The binder covered a patch of the Fels-1 prophage protein made of strands and their adjoining loops, where exposed hydrophobic side chains lay among polar ones and open stretches of backbone. The binder was a nanobody of 126 residues, and both chains are numbered sequentially here, without an antibody numbering scheme. Nothing was measured: every structure and every effect on binding is a computed prediction.

Target sequence: MSTELKEKLITLLEEQFLTAADMQNFEAVLTAKIREQGWFLQKNFTVIGLSDGRNGRVDYMVTTRTGEKCAIEADNRSPRKRSLLKLSELPAGVSGFVLLKDGKQPLRYCVNGVDVIRATQFRC

Starting nanobody: QVQLQESGGGLVQAGGSLRLSCAASGGIFSINAMAWFRQAPGKAREFAAGIDTSGNTIDYEDSVKGRFTISRDNAKNTMYLQMNSLKPEDTAVYYCAANVNNPDLSLSSFALWFYWGKGTQVTVSS

In the starting model, the nanobody's CDR3 loop supplied most of the interface. Its Phe114 lay against the target's Phe45, Met61, Lys69 and Val94. Tyr115 rested on the target's Ile48 and Pro91 and hydrogen-bonded to the Ile48 backbone, while the binder's Val2, Phe29 and Val100 also gathered around Ile48. Binder Asn101 met target Phe45 and Thr46, and the backbone of Phe110 and Trp113 hydrogen-bonded to target Lys69. This design was the first lead. A script chose the substitutions, all in the binder, and each round was built on and compared with the current lead.

Round 1 changed asparagine 102 to leucine, and predicted binding was reduced. The asparagine had only grazed the target's Gln42, and the variant could not be placed on the target with confidence. So faint a contact does not explain the loss.

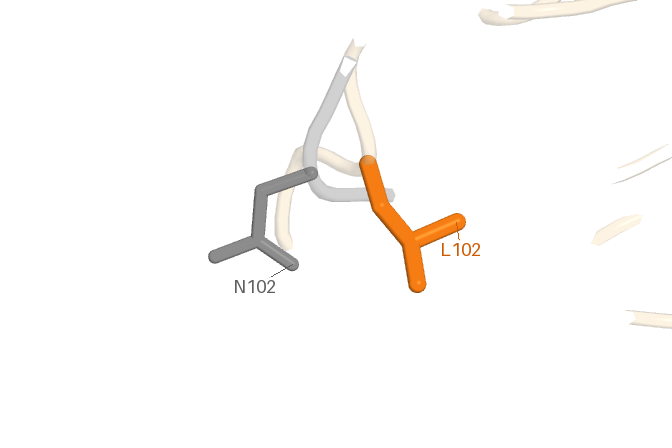
Asparagine 102 to leucine, with the old side chain in gray and the new one in orange; target residues, blue in the close-ups, are too distant to be drawn here. Throughout, dashed lines are the polar contacts of just the one model drawn; some don't hold up in repeat predictions, and the text doesn't count them.

Round 2 combined isoleucine 28 to leucine, phenylalanine 29 to tyrosine and asparagine 101 to histidine. The calculation disfavored the set, and no reliable pose emerged. In CDR1, Ile28 had brushed target Asn55 and Phe29 had leaned on Ile48. Asn101 had hydrogen-bonded to the target's Thr46 backbone, a bond that a bulkier histidine ring may not reproduce.

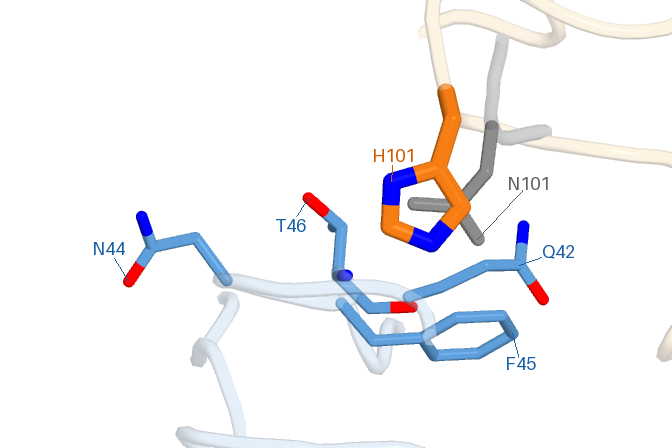
Asparagine 101 to histidine, beside target Gln42, Asn44, Phe45 and Thr46.

In round 3, valine 100 to alanine, phenylalanine 110 to glutamine and tryptophan 113 to tyrosine reduced predicted binding. The pose became uncertain. Alanine offers less surface to target Ile48 than valine did. Positions 110 and 113 had bonded to Lys69 through their backbone, so any effect there may have come through loop shape.

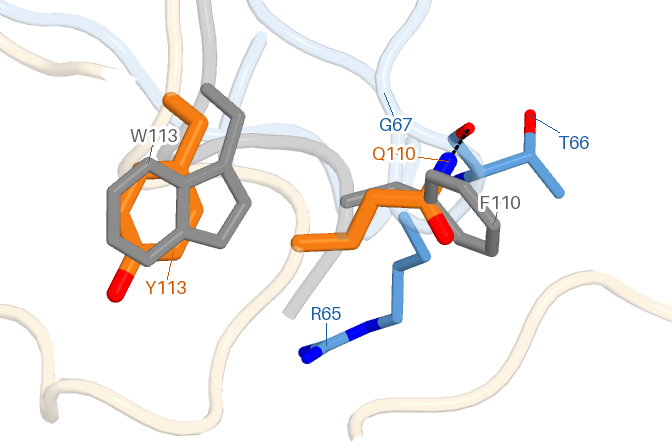
Phenylalanine 110 to glutamine and tryptophan 113 to tyrosine, near target Arg65, Thr66 and Gly67.

Round 4 brought asparagine 101 to alanine, phenylalanine 110 to serine and phenylalanine 114 to leucine, and predicted binding was greatly reduced. Alanine cannot make a side-chain hydrogen bond to target Thr46, and leucine is smaller than the ring that lay among Phe45, Met61, Lys69 and Val94. With no dependable pose, the loss could not be assigned to any one change.

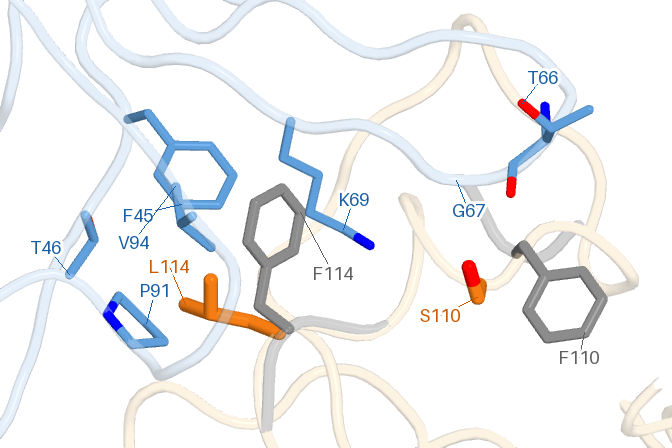
Phenylalanine 114 to leucine and phenylalanine 110 to serine, overlaid on the earlier pose near target Phe45, Gly67, Lys69 and Val94.

At the same positions, round 5 tried asparagine 101 to leucine, phenylalanine 110 to aspartate and phenylalanine 114 to tyrosine. These were strongly disfavored by the calculation, which could not settle on a placement. Leucine is about the size of asparagine but lacks its hydrogen-bonding amide, and tyrosine would bring a hydroxyl into the largely nonpolar site around target Met61 and Val94.

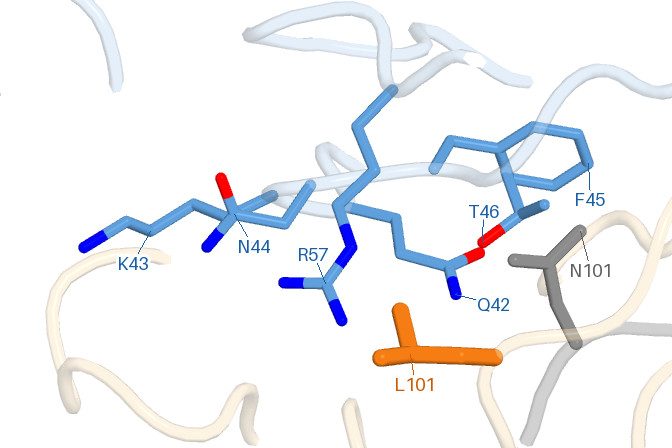
Asparagine 101 to leucine, beside target Gln42, Asn44, Phe45 and Thr46.

Round 6 changed isoleucine 28 to proline, phenylalanine 114 to leucine and tyrosine 115 to isoleucine. Predicted binding was sharply reduced, and the modelled complex was unreliable. Neighboring aromatic rings were removed together, and isoleucine has no hydroxyl to offer the target's Ile48 backbone. Proline may also have strained CDR1.

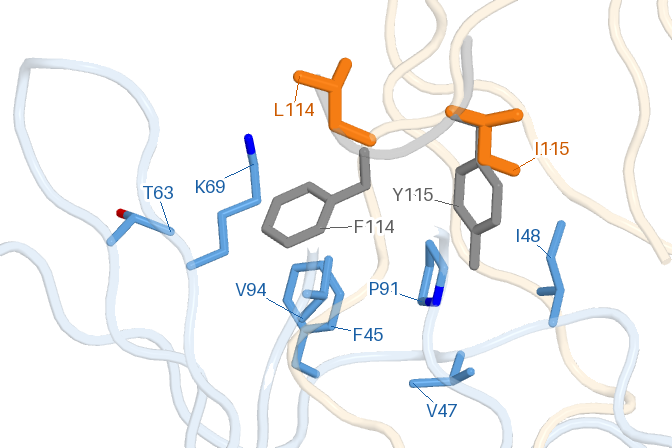
Phenylalanine 114 to leucine and tyrosine 115 to isoleucine, overlaid on the earlier pose near target Phe45, Ile48, Pro91 and Val94.

Phenylalanine 29 to glutamate, asparagine 101 to histidine and tyrosine 115 to arginine made up round 7, which the calculation heavily disfavored. No trustworthy pose remained. The rings at 29 and 115 had both covered target Ile48, and charged side chains are probably poor partners for that hydrophobic surface.

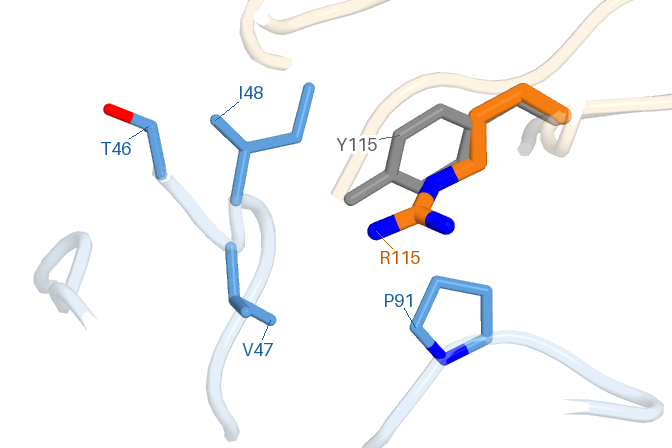
Tyrosine 115 to arginine, overlaid on the earlier pose near target Thr46, Val47, Ile48 and Pro91.

Round 8, with valine 100 to tyrosine, asparagine 101 to valine and tyrosine 115 to valine, reduced predicted binding by a wide margin. The binder's position was again in doubt. Valine side chains could make neither the bond from 101 to the target's Thr46 backbone nor that from 115 to the Ile48 backbone, and a tyrosine at 100 may have crowded Ile48.

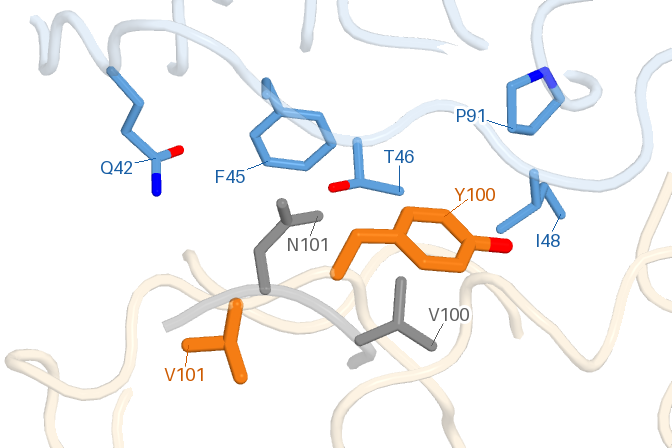
Asparagine 101 to valine and valine 100 to tyrosine, near target Phe45, Thr46 and Ile48.

For round 9 the substitutions were isoleucine 28 to leucine, asparagine 101 to aspartate and phenylalanine 114 to tyrosine, and predicted binding was reduced. There was no firm pose to inspect. Aspartate keeps the shape of asparagine but cannot donate a hydrogen bond, which would matter if the partner on target Thr46 was the backbone carbonyl. The added hydroxyl at 114 was another possible cause.

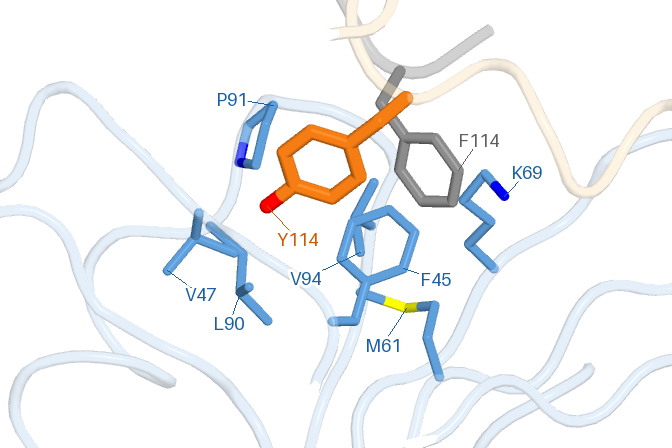
Phenylalanine 114 to tyrosine, among target Phe45, Met61, Lys69, Pro91 and Val94.

Round 10 introduced leucine 105 to lysine, alanine 111 to leucine and tyrosine 115 to histidine. The calculation strongly disfavored them and left the pose unresolved. Lysine put a charge where Leu105 had met target Phe40, leucine added bulk where Ala111 had fitted against Thr63, and histidine shortened the reach toward the Ile48 backbone. Any of these could have contributed.

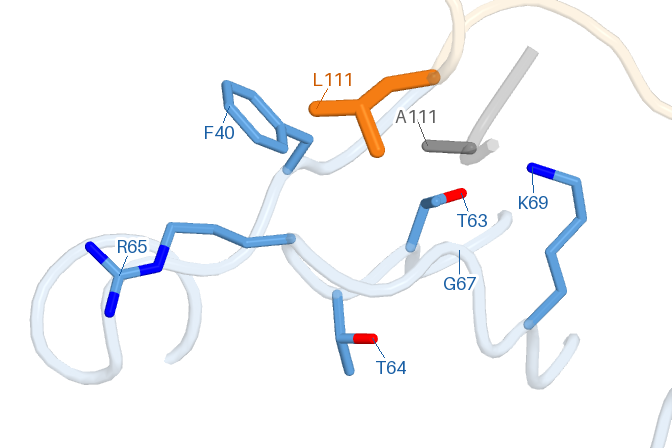
Alanine 111 to leucine, near target Phe40, Thr63, Arg65 and Lys69.

Round 11 changed asparagine 99 to valine, proline 103 to aspartate and alanine 111 to proline, and predicted binding was improved. Where Ala111 had touched target Thr63, Pro111 lay against Phe40 and hydrogen-bonded to Lys69 through its backbone. Proline stiffens a loop and offers a compact nonpolar face to an aromatic ring, which may have suited this spot, though it was not tested alone. Val99, like the asparagine before it, had no lasting contact, and Asp103 just reached target Gln42.

The interface also shifted elsewhere. Binder Gln1 formed a backbone-to-backbone bond with target Gly49, and Phe114 extended to Val47 and Pro91. Meanwhile Phe29 left Ile48, Leu105 left Phe40, and Phe110 gave up its bond to Lys69. All three substitutions were carried into the new lead.

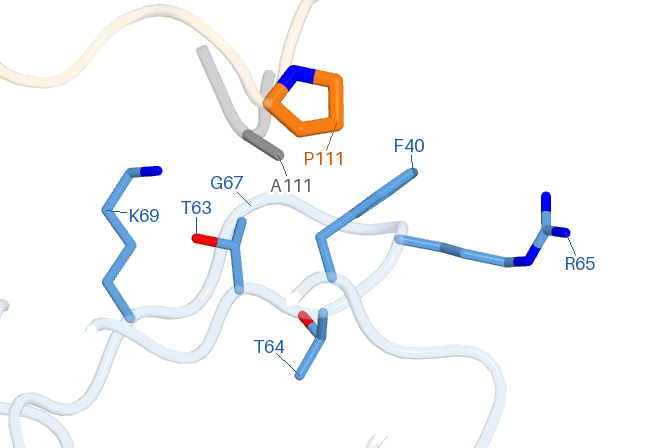
Alanine 111 to proline, near target Phe40, Thr63, Arg65 and Lys69.

In round 12, aspartate 103 to tyrosine, phenylalanine 110 to leucine and phenylalanine 114 to tryptophan greatly reduced predicted binding. The variant had no convincing placement. Asp103 and Phe110 had only skimmed the target, whereas Phe114 was surrounded by its Phe45, Val47, Met61, Lys69, Pro91 and Val94. Tryptophan may have been too large for that site.

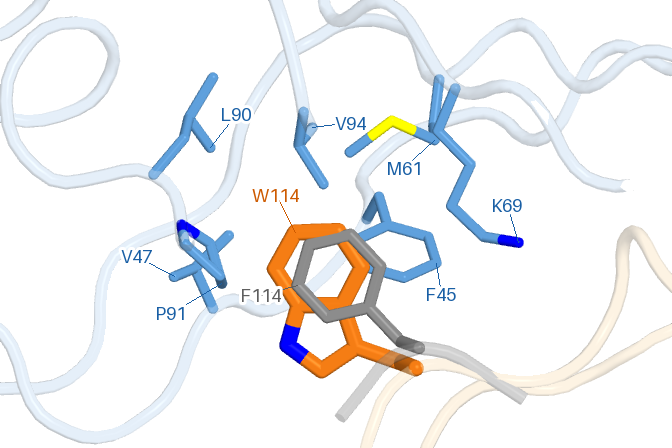
Phenylalanine 114 to tryptophan, among target Phe45, Val47, Met61, Lys69, Pro91 and Val94.

Round 13 combined serine 30 to aspartate, phenylalanine 114 to arginine and tyrosine 115 to valine. They were heavily disfavored by the calculation, with no credible pose. Ser30 had hydrogen-bonded to target Asn55. Arginine would put a positive charge in a hydrophobic site beside target Lys69, and valine again removed the tyrosine's bond to Ile48.

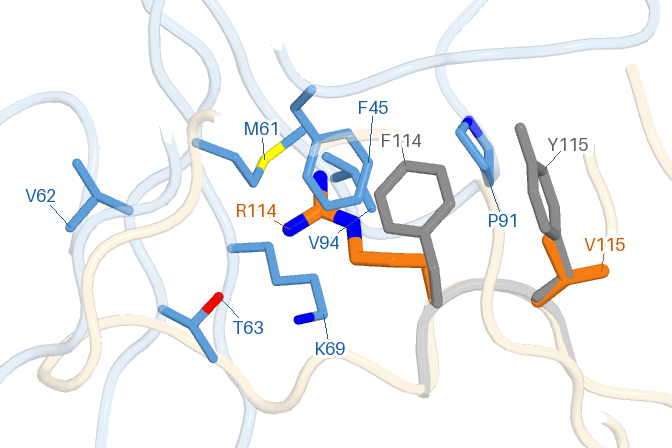
Phenylalanine 114 to arginine and tyrosine 115 to valine, overlaid on the earlier pose near target Phe45, Met61, Lys69 and Pro91.

With glycine 26 to proline, serine 30 to histidine and phenylalanine 114 to leucine in round 14, predicted binding was essentially unchanged. Position 26 lost its light touch on target Gly49, and position 30 its bond to Asn55. Leu114 kept Phe45, Lys69 and Pro91 but no longer reached Val47, Met61 or Val94. New packing of binder Ile28 on Ile48 and of Val99 on Phe45 may have compensated. Leucine was thus tolerable at 114 in this setting, but the current lead stayed.

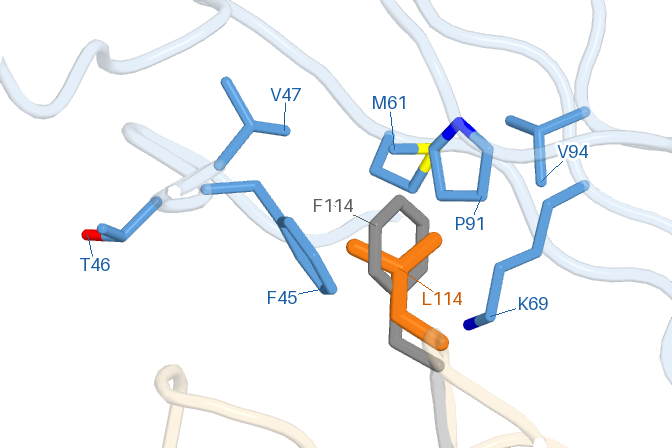
Phenylalanine 114 to leucine, among target Phe45, Val47, Met61, Lys69, Pro91 and Val94.

Round 15 changed alanine 33 to asparagine, asparagine 102 to leucine and serine 106 to proline, and predicted binding was greatly improved. None of these positions had touched the target steadily, and afterwards only Leu102 grazed Gln42. Elsewhere, binder Val99 settled on target Phe45, the Asn101 backbone bonded to Gln42, and Pro111 reached Arg65. Val100 came off Ile48, and Asn101 stopped packing against Thr46.

The effect was probably indirect, perhaps through the shape and stiffness of CDR3. Leucine 102 had been disfavored alone in round 1, so its effect apparently depended on the surrounding sequence, or the other changes outweighed it. All three were kept in the current lead.

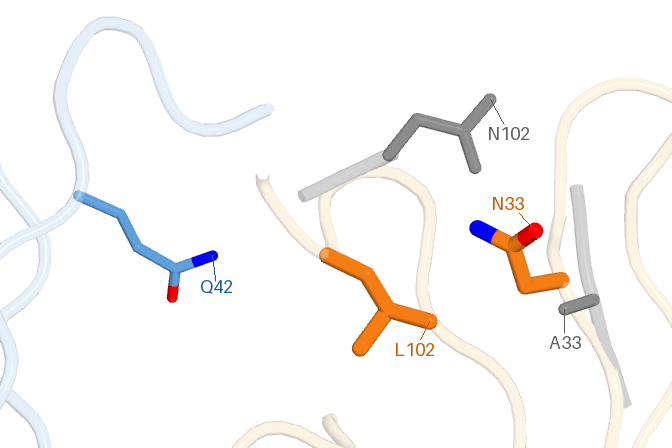
Asparagine 102 to leucine and alanine 33 to asparagine, with target Gln42.

Round 16 made a single substitution, serine 109 to threonine, which the calculation favored. Serine had made no stable contact, while threonine lightly touched target Phe40. Its extra methyl group may have added a little nonpolar contact or steadied the loop, though so light a touch is only a partial explanation. Thr109 was carried forward.

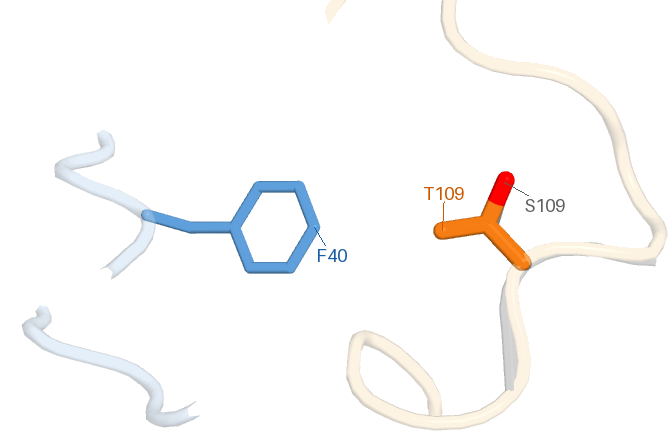
Serine 109 to threonine, beside target Phe40.

In round 17, leucine 105 to valine, phenylalanine 110 to leucine and phenylalanine 114 to leucine reduced predicted binding. In the current lead Leu105 was back on target Phe40, and the shorter valine lost that contact. Position 110 no longer brushed Thr66, and Leu114 fell short of Met61 and Val94. A backbone bond to Lys69 also moved from binder Trp113 to Leu112. Unlike in round 14, no new packing appeared, which may explain the different outcome.

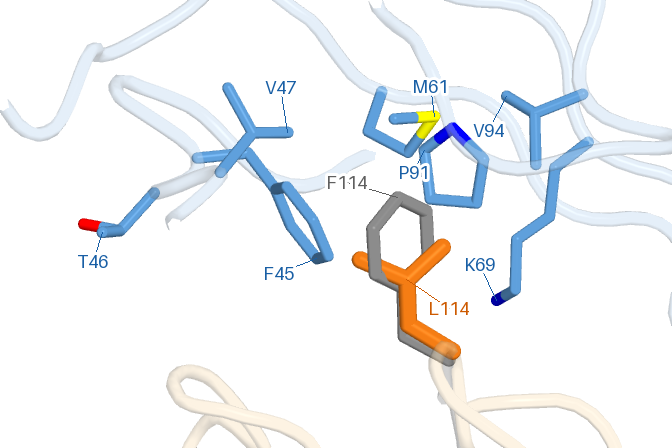
Phenylalanine 114 to leucine, among target Phe45, Met61, Lys69, Pro91 and Val94.

Round 18 tried glycine 26 to serine, leucine 112 to tyrosine and phenylalanine 114 to valine, and the calculation strongly disfavored the combination. Position 26 lost its faint contact with target Gly49, and Val114 missed Met61 and Val94. Leu112 had lain on Phe40 and Thr63, whereas tyrosine met Phe40 and Gln42. Binder Leu105 and Pro111 both left Phe40, possibly displaced by the larger ring. A new contact between Ile28 and target Ile48 evidently did not offset these losses.

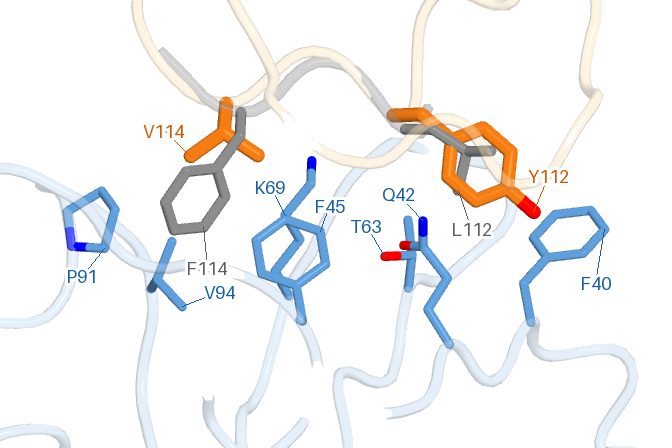
Phenylalanine 114 to valine and leucine 112 to tyrosine, near target Phe40, Gln42, Phe45, Thr63 and Lys69.

The best design was the lead from round 16, with a confidently modelled interface and predicted binding greatly improved over the start. It carried Asn33, Val99, Leu102, Asp103, Pro106, Thr109 and Pro111.

Final nanobody: QVQLQESGGGLVQAGGSLRLSCAASGGIFSINNMAWFRQAPGKAREFAAGIDTSGNTIDYEDSVKGRFTISRDNAKNTMYLQMNSLKPEDTAVYYCAAVVNLDDLPLSTFPLWFYWGKGTQVTVSS

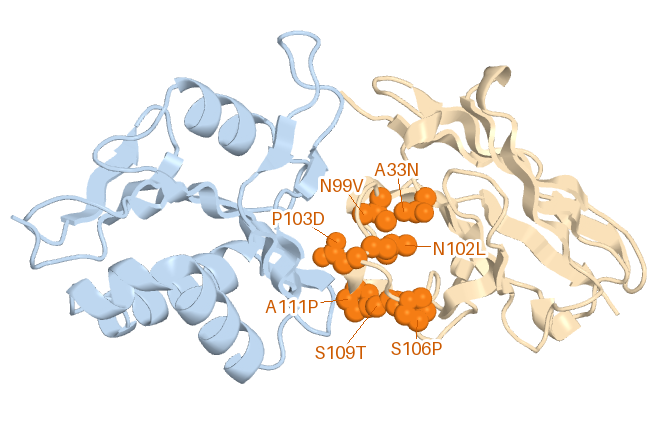
The final complex, with the target in pale blue, the binder in pale orange and the side chains that differ from the start as orange spheres.

For this target, the predictions favor a CDR3 that covers the hydrophobic patches and hydrogen-bonds to the exposed backbone. They favor phenylalanine at binder position 114, against target Phe45, Met61, Lys69, Pro91 and Val94, with leucine tolerated in only one setting. They favor tyrosine at 115 and asparagine at 101, which pair packing with bonds to the Ile48 and Thr46 backbone. Around target Phe40 they favor the nonpolar Leu105, Pro111 and Leu112, with threonine at 109. Val99 on Phe45, Val2 on Ile48, and backbone bonds from Gln1 to Gly49 and from 111 and 113 to Lys69 rounded out the modelled interface.

The predictions argue against replacing Asn101 or Tyr115, putting charges on the hydrophobic patches, making 114 larger, more polar or much smaller, and adding bulky side chains at 111 or 112. Most of this evidence came from grouped substitutions, so it is less certain for any single position. The predicted gains came from keeping the main anchors and changing nearby residues that had made little or no contact.